# Nanobody mutants against a Clostridium DUF1659 domain-containing protein

The target was a DUF1659 domain-containing protein from Clostridium.

Target sequence: MAVTKSIETASLSIEVQSGTDKAGLPVYTKKTFSSVKTDAAAQNVYDVAEAIKGVMEAKTRDYFINESSSLVNA

Starting nanobody, numbered sequentially along the chain: EVQLLESGGGLVQPGGSLRLSCAASGFTSSFSFSSWVRQAPGKGPEWVSAIRDIGGYTDYADSVKGRFTISRDNSKNTLYLQMNSLRAEDTAVYYCRKISLRDYKPTTYRGQGTLVTVSS

The predicted pose of the binder on its target:
């Protein structure tokens, strides 16, 4: 009998440039896209993030997969 | 092949309203993300608004919040941008951009644009 971690939900976040500060340095806002499939390969999620960046004409920084998991004793 | 056709642009006075449409034709496919981008004369492209086709996500650039509303009609495969309280600074060519997913692989689609002129 062992406790396991089970991914329940996943989402994608993209840091998108929202402007510049007074010194002219870029300011980023995290935009989150829910309903990523929990079995999606990291490369596929990355490709989706690149596509979103392209259609938004956005300057971006980092991409994140956000996962929420349950702990199950089975 | 999927083609995007923007329409609804034209000449309008400041304070007026227009509704832009982006009709998809060709293959019937599920779009996962749609966006409006605009380009004013002599400027680079500027993101305006986005919507997921599923899940209710909408977002807007600060410059248009409260004045523009993005929506979709999936039965007509058409994306809309309702533009109210238009200002001279909204003058631009407006472009529709879309992403379709198949087996987690995105394909992007781009329209040719529709011109909006806000002028007295």
């Amino acid at each position: 009998m062992a406790v396991t971690k089970s991914i329940e939900t996943a989402s994608l976040s993209i840091e998108v440039q929202s402007g510049t500060d007074k010194a002219g340095l870029p300011v980023y806002t995290k935009k989150t896209f829910s309903s990523v499939k929990t079995d999606a390969a990291a490369q596929n999620v990355y490709d989706v993030a690149e596509a979103i960046k392209g259609v938004m004409e956005a300057k971006t920084r980092d991409y994140f997969i956000n996962e929420s998991s349950s702990l199950v004793n089975a | 092949e999927v083609q995007l056709l923007e329409s609804g642009g034209g000449l309008v006075q400041p304070g007026g309203s227009l509704r832009l449409s982006c009709a998809a034709s060709g293959f019937t496919s599920s779009f996962s993300f749609s966006s409006w981008v605009r380009q004013a004369p002599g400027k680079g492209p500027e993101w305006v608004s986005a919507i997921r086709d599923i899940g209710g996500y909408t977002d807007y650039a600060d410059s248009v919040k409260g004045r523009f509303t993005i929506s979709r009609d999936n039965s007509k495969n058409t994306l809309y941008l309702q533009m109210n309280s238009l200002r001279a600074e909204d003058t631009a060519v407006y472009y529709c951009r879309k992403i379709s997913l198949r087996d987690y692989k995105p394909t992007t689609y781009r329209g040719q644009g529709t011109l909006v002129t806000v002028s007295s």

All structures and binding effects described here were predicted by computation, and none was measured.

## Mutant 1: I99Y

The CDR3 mutation I99Y was predicted to weaken binding. Binder I99 had rested against A51, I52 and V55, a hydrophobic patch on a target helix, and with tyrosine there the nanobody could not be placed reliably. The larger ring and its polar hydroxyl probably fitted that patch poorly. The starting design remained the incumbent, the best design so far.

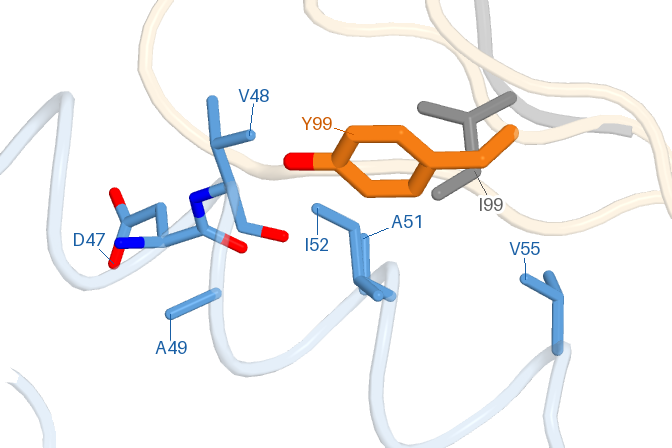
I99Y laid onto the earlier design's pose, with the old side chain in gray, the new one in orange and target residues, including A51, I52 and V55, in blue. Throughout, dashed lines are the polar contacts of just the one model drawn; the text goes by what most predictions agree on, which may be fewer bonds.

## Mutant 2: R52S

R52S, in CDR2, was predicted to be neutral and was not kept. The arginine had formed a hydrogen bond to the backbone of target S34, whereas serine made no lasting contact. Elsewhere, binder S35 gained a hydrogen bond to the backbone of target V55, which may have offset the loss.

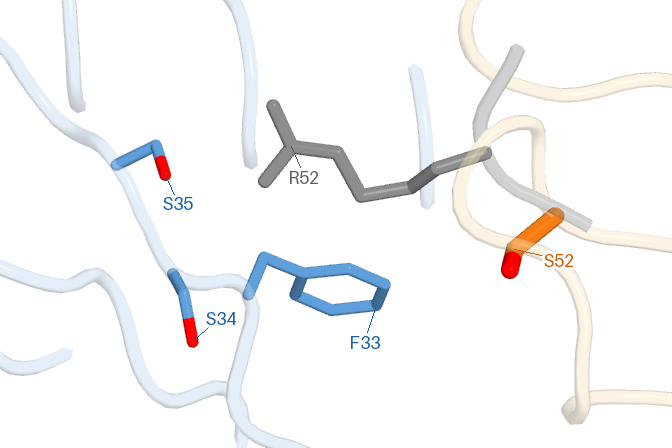
R52S beside target F33, S34 and S35.

## Mutant 3: S35K

Predicted affinity fell with S35K in the binder's CDR1. The serine had only grazed target V55 and M56, and the lysine mutant had no dependable binding geometry. A long, charged side chain was probably hard to accommodate so close to these nonpolar residues.

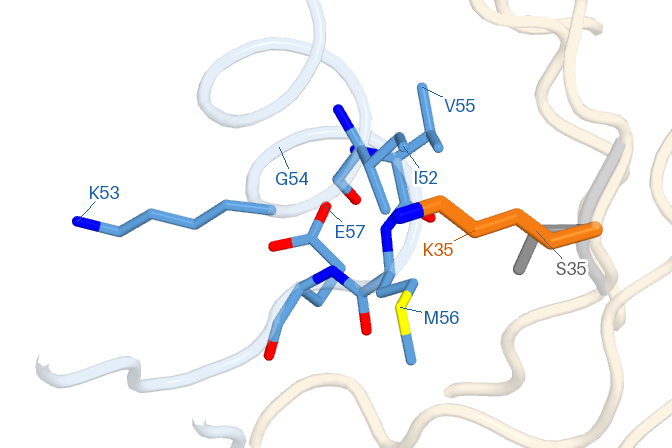
Binder S35K superimposed on the earlier design's pose, near target V55, M56 and E57.

## Mutant 4: P106D

The CDR3 mutant P106D ranked worse than the incumbent. Proline had lain against D47, V48 and A51 on the target helix, and no trustworthy arrangement of the complex emerged with aspartate. Losing the compact ring may have cost both packing and loop rigidity, and a negative charge near target D47 could have added to the penalty.

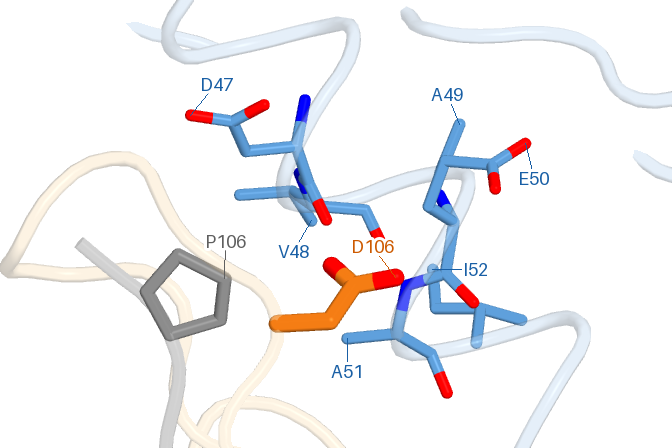
P106D laid onto the earlier design's pose, with target D47, V48 and A51.

## Mutant 5: R52E

R52E was predicted to strengthen binding, and this mutant became the incumbent. Like arginine, the CDR2 glutamate formed a hydrogen bond to the backbone of target S34, but it also bonded to that serine's side chain and packed against target F33. A carboxylate can accept hydrogen bonds from both backbone amides and hydroxyls, which probably suited this serine-bearing target loop.

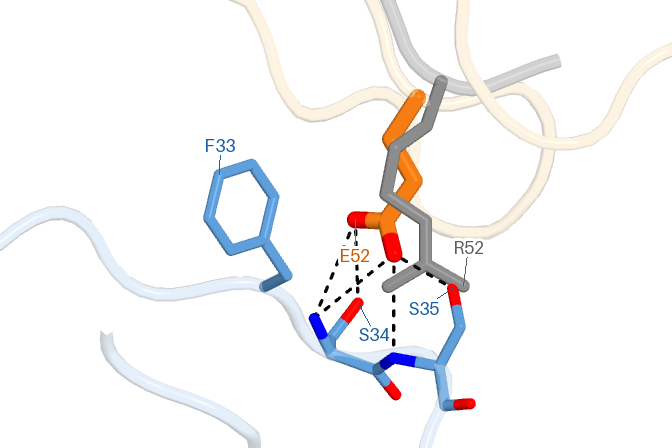
R52E with target F33, S34 and S35.

## Mutant 6: P106R

Added to the R52E incumbent, P106R was predicted to be strongly deleterious. The proline's fit against target D47, V48 and A51 gave way to an uncertain placement of the nanobody. Arginine might have paired with target D47, yet both charges had now fared poorly here, suggesting that proline's shape mattered more than electrostatics.

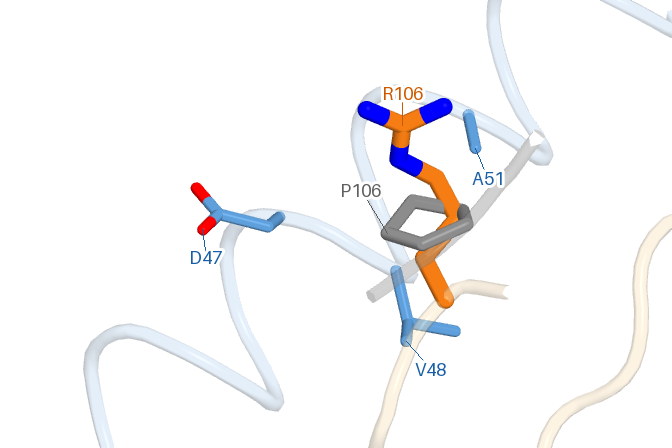
P106R next to target D47, V48 and A51.

## Mutant 7: Y57W

With Y57W in CDR2, predicted affinity fell. Tryptophan lay against target F33 just as tyrosine had, but binder W47 lost contact with target K31, and binder T108 with target A51. The larger ring found no new partner and may have shifted the nanobody enough to loosen packing elsewhere.

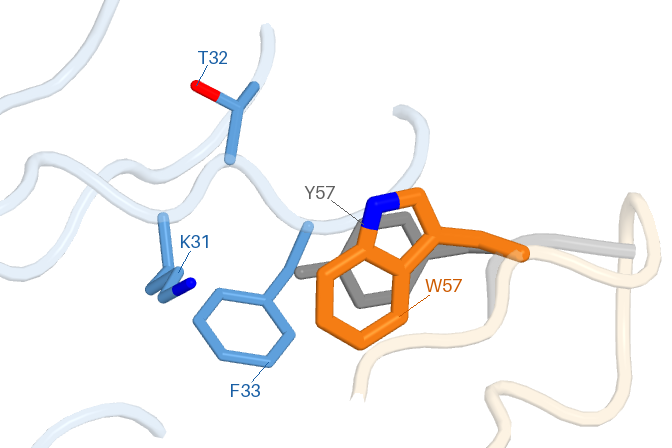
Y57W alongside target K31, T32 and F33.

## Mutant 8: R97W

R97W, at the base of CDR3, ranked worse. Either side chain touched target V55, but the surrounding contacts changed. Binder Y57 reached target K31, and binder Y104 gained packing with target D39 and a hydrogen bond from its own backbone to target N44. Meanwhile, binder F33 parted from target V55, and binder V37 from target M56 and E57. The losses around the end of the helix apparently outweighed the gains.

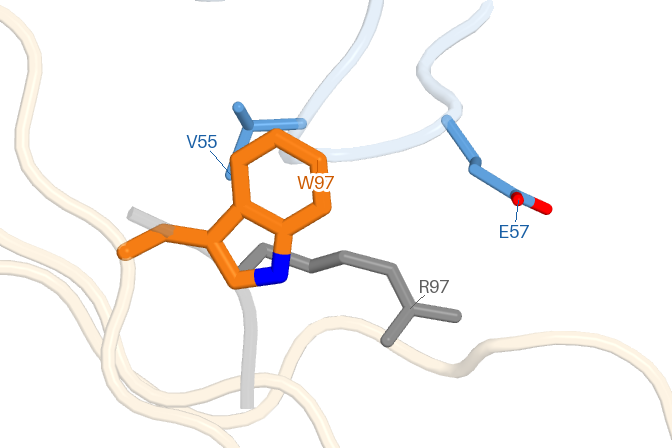
R97W with target V55 and E57.

## Mutant 9: I99L

The conservative mutation I99L was predicted to be neutral, so the incumbent kept its isoleucine. Leucine still met target A51 and I52 but no longer V55. Binder S35 gained a hydrogen bond to the backbone of target V55, and binder Y57 reached target K31.

Against this, binder K65 came close to the like-charged target K31, and binder W47, Y104 and P106 lost contact with target K31, K37 and D47, respectively. These changes seemed roughly to cancel.

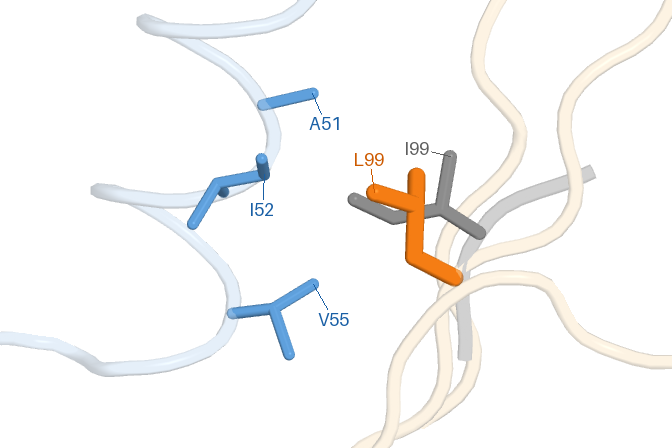
I99L beside target A51, I52 and V55.

## Mutant 10: E52N

E52N was predicted to weaken binding. Asparagine only brushed target F33 and made none of glutamate's hydrogen bonds to target S34. Binder S35 gained a bond to the backbone of target V55, but binder T108 left target A51 and binder R110 lost a salt bridge with target E57. Taken with the arginine and serine variants, this suggested that position 52 benefited from glutamate's reach and charge, beyond polarity alone.

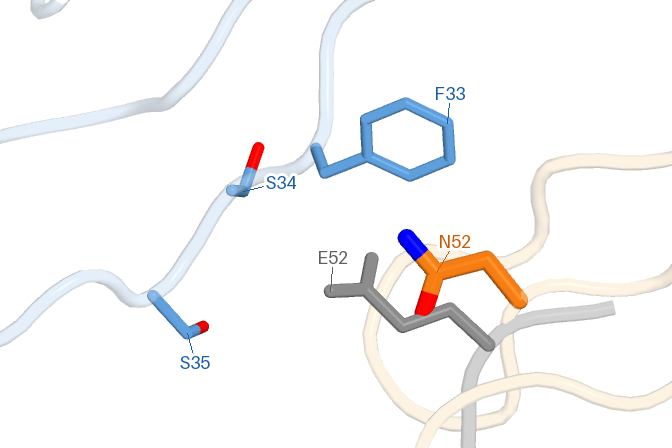
E52N near target F33, S34 and S35.

## Mutant 11: G55Q

The binder's CDR2 mutation G55Q was predicted to be deleterious. Neither residue engaged the target consistently, yet binder V37 lost contact with target M56 and E57, and binder W47 with target K31. Glycine permits backbone angles that other residues disfavor, so an altered loop shape was a possible indirect cause.

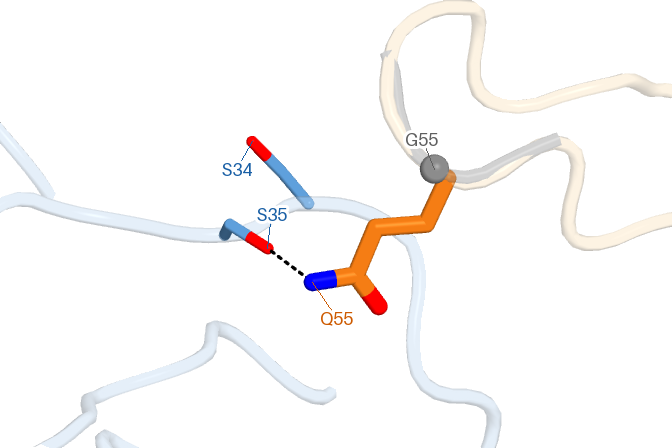
G55Q with target S34 and S35.

## Mutant 12: D103N

Predicted affinity rose with D103N in CDR3, and the mutation joined R52E in the incumbent. Neither aspartate nor asparagine held a persistent contact with the target, so the contacts did not explain the gain. The mutation removed a negative charge while leaving the side chain's size almost unchanged.

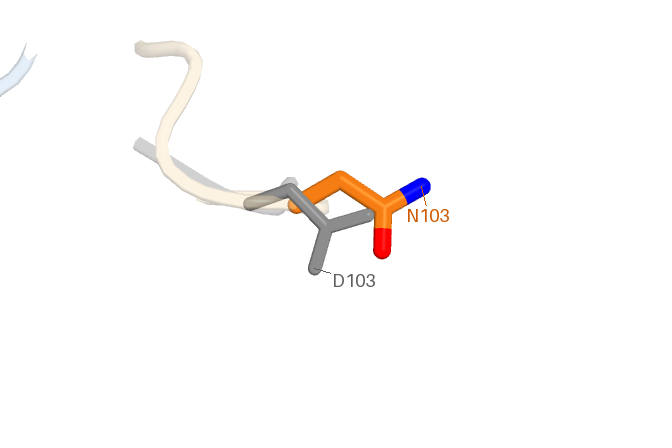
D103N, with no target residue close enough to be drawn.

## Mutant 13: Y104W

Y104W, also in CDR3, ranked worse than the new incumbent. Tyrosine had packed against target K37, A40 and N44 and formed a hydrogen bond to target D39. Tryptophan kept that packing and extended it to target V36, V45 and V48, while binder L101 also reached V48, but the hydrogen bond disappeared. The broader nonpolar contact apparently did not make up for that polar interaction.

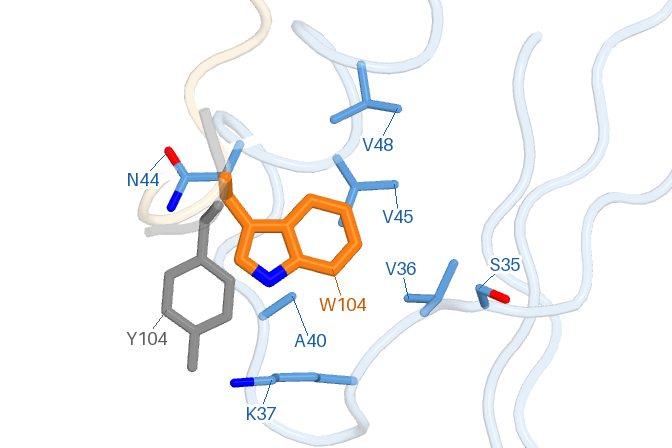
Y104W among target V36, K37, A40, N44, V45 and V48.

## Mutant 14: F33E

Predicted affinity fell sharply with F33E in the binder's CDR1. The phenylalanine had nestled among target F33, I52, V55 and M56, spanning a strand and a helix, and the glutamate mutant could not be positioned with confidence. The likely cost was removing an aromatic anchor while putting a charge into a hydrophobic site.

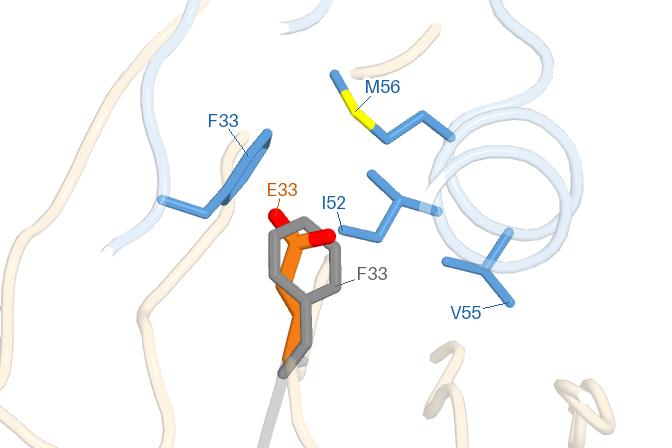
Binder F33E overlaid on the earlier design's pose, with target F33, I52, V55 and M56.

## Mutant 15: P106L

P106L ranked far worse than the incumbent. Where proline had fitted against target D47, V48 and A51, leucine left the binding geometry unresolved. Since a nonpolar replacement had fared poorly along with the acidic and basic ones, the position probably depended on proline's small ring or its restraint of the CDR3 backbone.

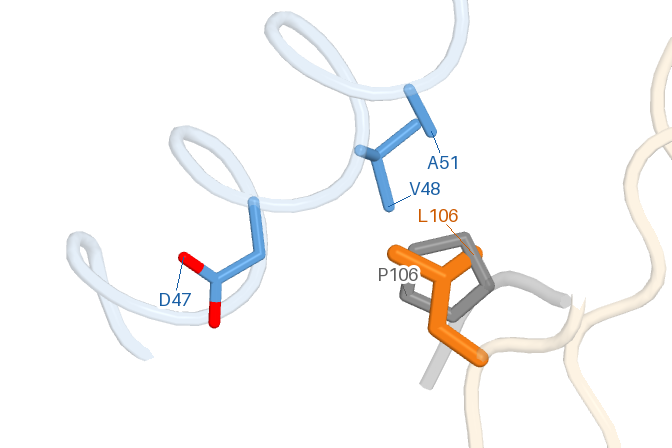
P106L beside target D47, V48 and A51.

## Mutant 16: I99L

Made again, now on the incumbent carrying R52E and D103N, I99L was predicted to be deleterious. Leucine once more kept target A51 and I52 and lost V55. Binder S35 gained its hydrogen bond to the backbone of target V55, and binder Y57 and L101 reached target F33 and V48, respectively.

However, binder R97 separated from target E57, binder P106 from target D47, and binder Y104 lost its hydrogen bond to target D39. These partly different side effects may explain why a previously neutral mutation carried a cost in this background.

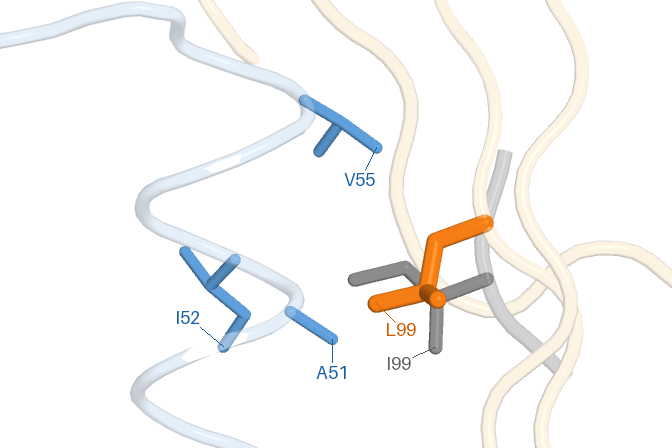
I99L with target A51, I52 and V55.

## Mutant 17: S32I

The CDR1 mutation S32I was predicted to be strongly beneficial and was carried forward with R52E and D103N. Serine had made no stable contact, whereas isoleucine packed against target S35 and formed a hydrogen bond to it through its own backbone.

The binder's S35 also gained packing against target V55 and a hydrogen bond to that residue's backbone. Binder Y57 met target F33, although binder V37 lost target M56. The branched side chain may have helped both by adding surface and by holding CDR1 in a shape suited to hydrogen bonding.

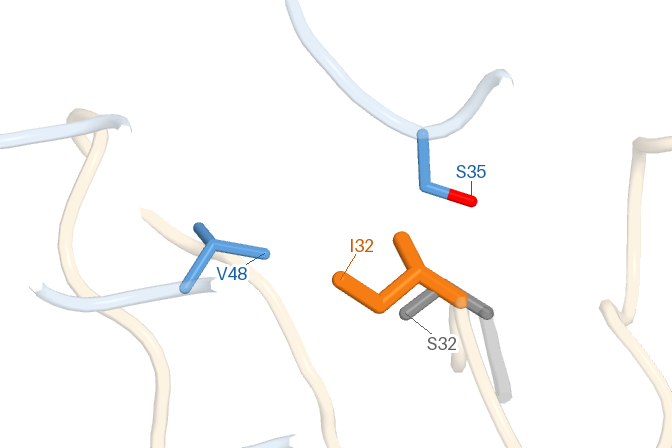
S32I near target S35 and V48.

## Mutant 18: S35Y

Binder S35Y was predicted to weaken binding greatly and was not kept. Tyrosine still touched target V55 but lacked serine's hydrogen bond to its backbone. Although binder W47 gained contact with target V55, binder I32 lost its hydrogen bond to target S35, binder F33 left target M56, and binder V37 left target E57. As with lysine, the likeliest reading was that the position had too little room for a large side chain.

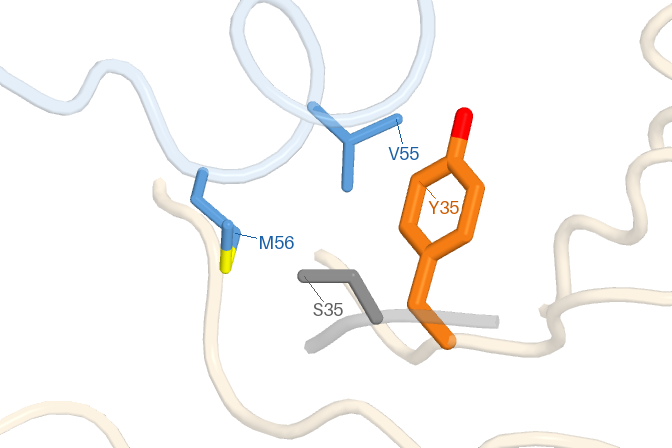
Binder S35Y beside target V55 and M56.

## Final design: S32I, R52E and D103N

The best design overall was mutant 17, which carried S32I, R52E and D103N. It ranked far better than the starting nanobody, and its interface was predicted with confidence.

Final sequence: EVQLLESGGGLVQPGGSLRLSCAASGFTSSFIFSSWVRQAPGKGPEWVSAIEDIGGYTDYADSVKGRFTISRDNSKNTLYLQMNSLRAEDTAVYYCRKISLRNYKPTTYRGQGTLVTVSS

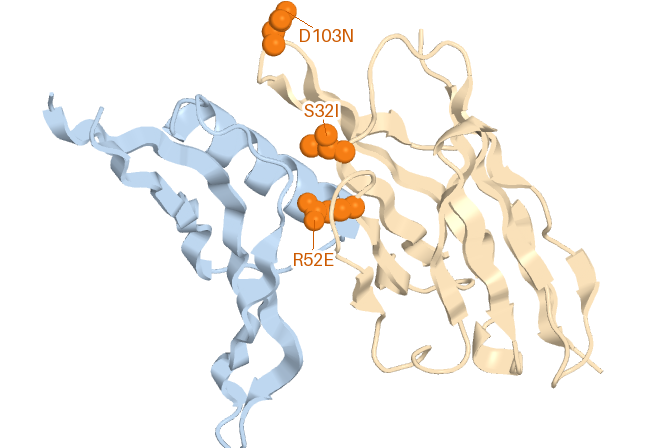
The whole final complex, with the target in pale blue, the binder in pale orange and the side chains that differ from the start as orange spheres.

## What the predictions favored

The predictions favored closely fitted nonpolar side chains along the target helix. Binder F33 supplied an aromatic ring to the patch formed by target F33, I52, V55 and M56. Binder I99 covered target A51, I52 and V55, with leucine at best neutral in its place. Binder P106 lay against target D47, V48 and A51 and outranked every replacement tried. Near the end of the helix, a small serine at binder position 35 suited the backbone of target V55.

Along the target loop, the preference was for well-placed hydrogen bonds backed by packing. In the final design, binder E52 bonded to the backbones and side chains of target S34 and S35, binder I32 engaged target S35, and binder Y104 bonded to target D39. Asparagine was preferred to aspartate at binder position 103, for no reason evident in the contacts.

Around these sites, binder Y57 rested against target K31 and F33, and framework residues V37, P45 and W47 covered target M56 and E57. Salt bridges linked binder D59 to target K31 and binder R97 to target E57, though no mutant isolated their contributions.

The changes to avoid, according to the predictions, were a negative charge at binder position 33, replacement of binder P106 or G55, a large side chain at binder position 35, tyrosine at 99, and tryptophan at 57, 97 or 104. Extra bulk tended to lower predicted affinity when it displaced an existing hydrogen bond or disturbed neighboring packing, even where it touched more of the target.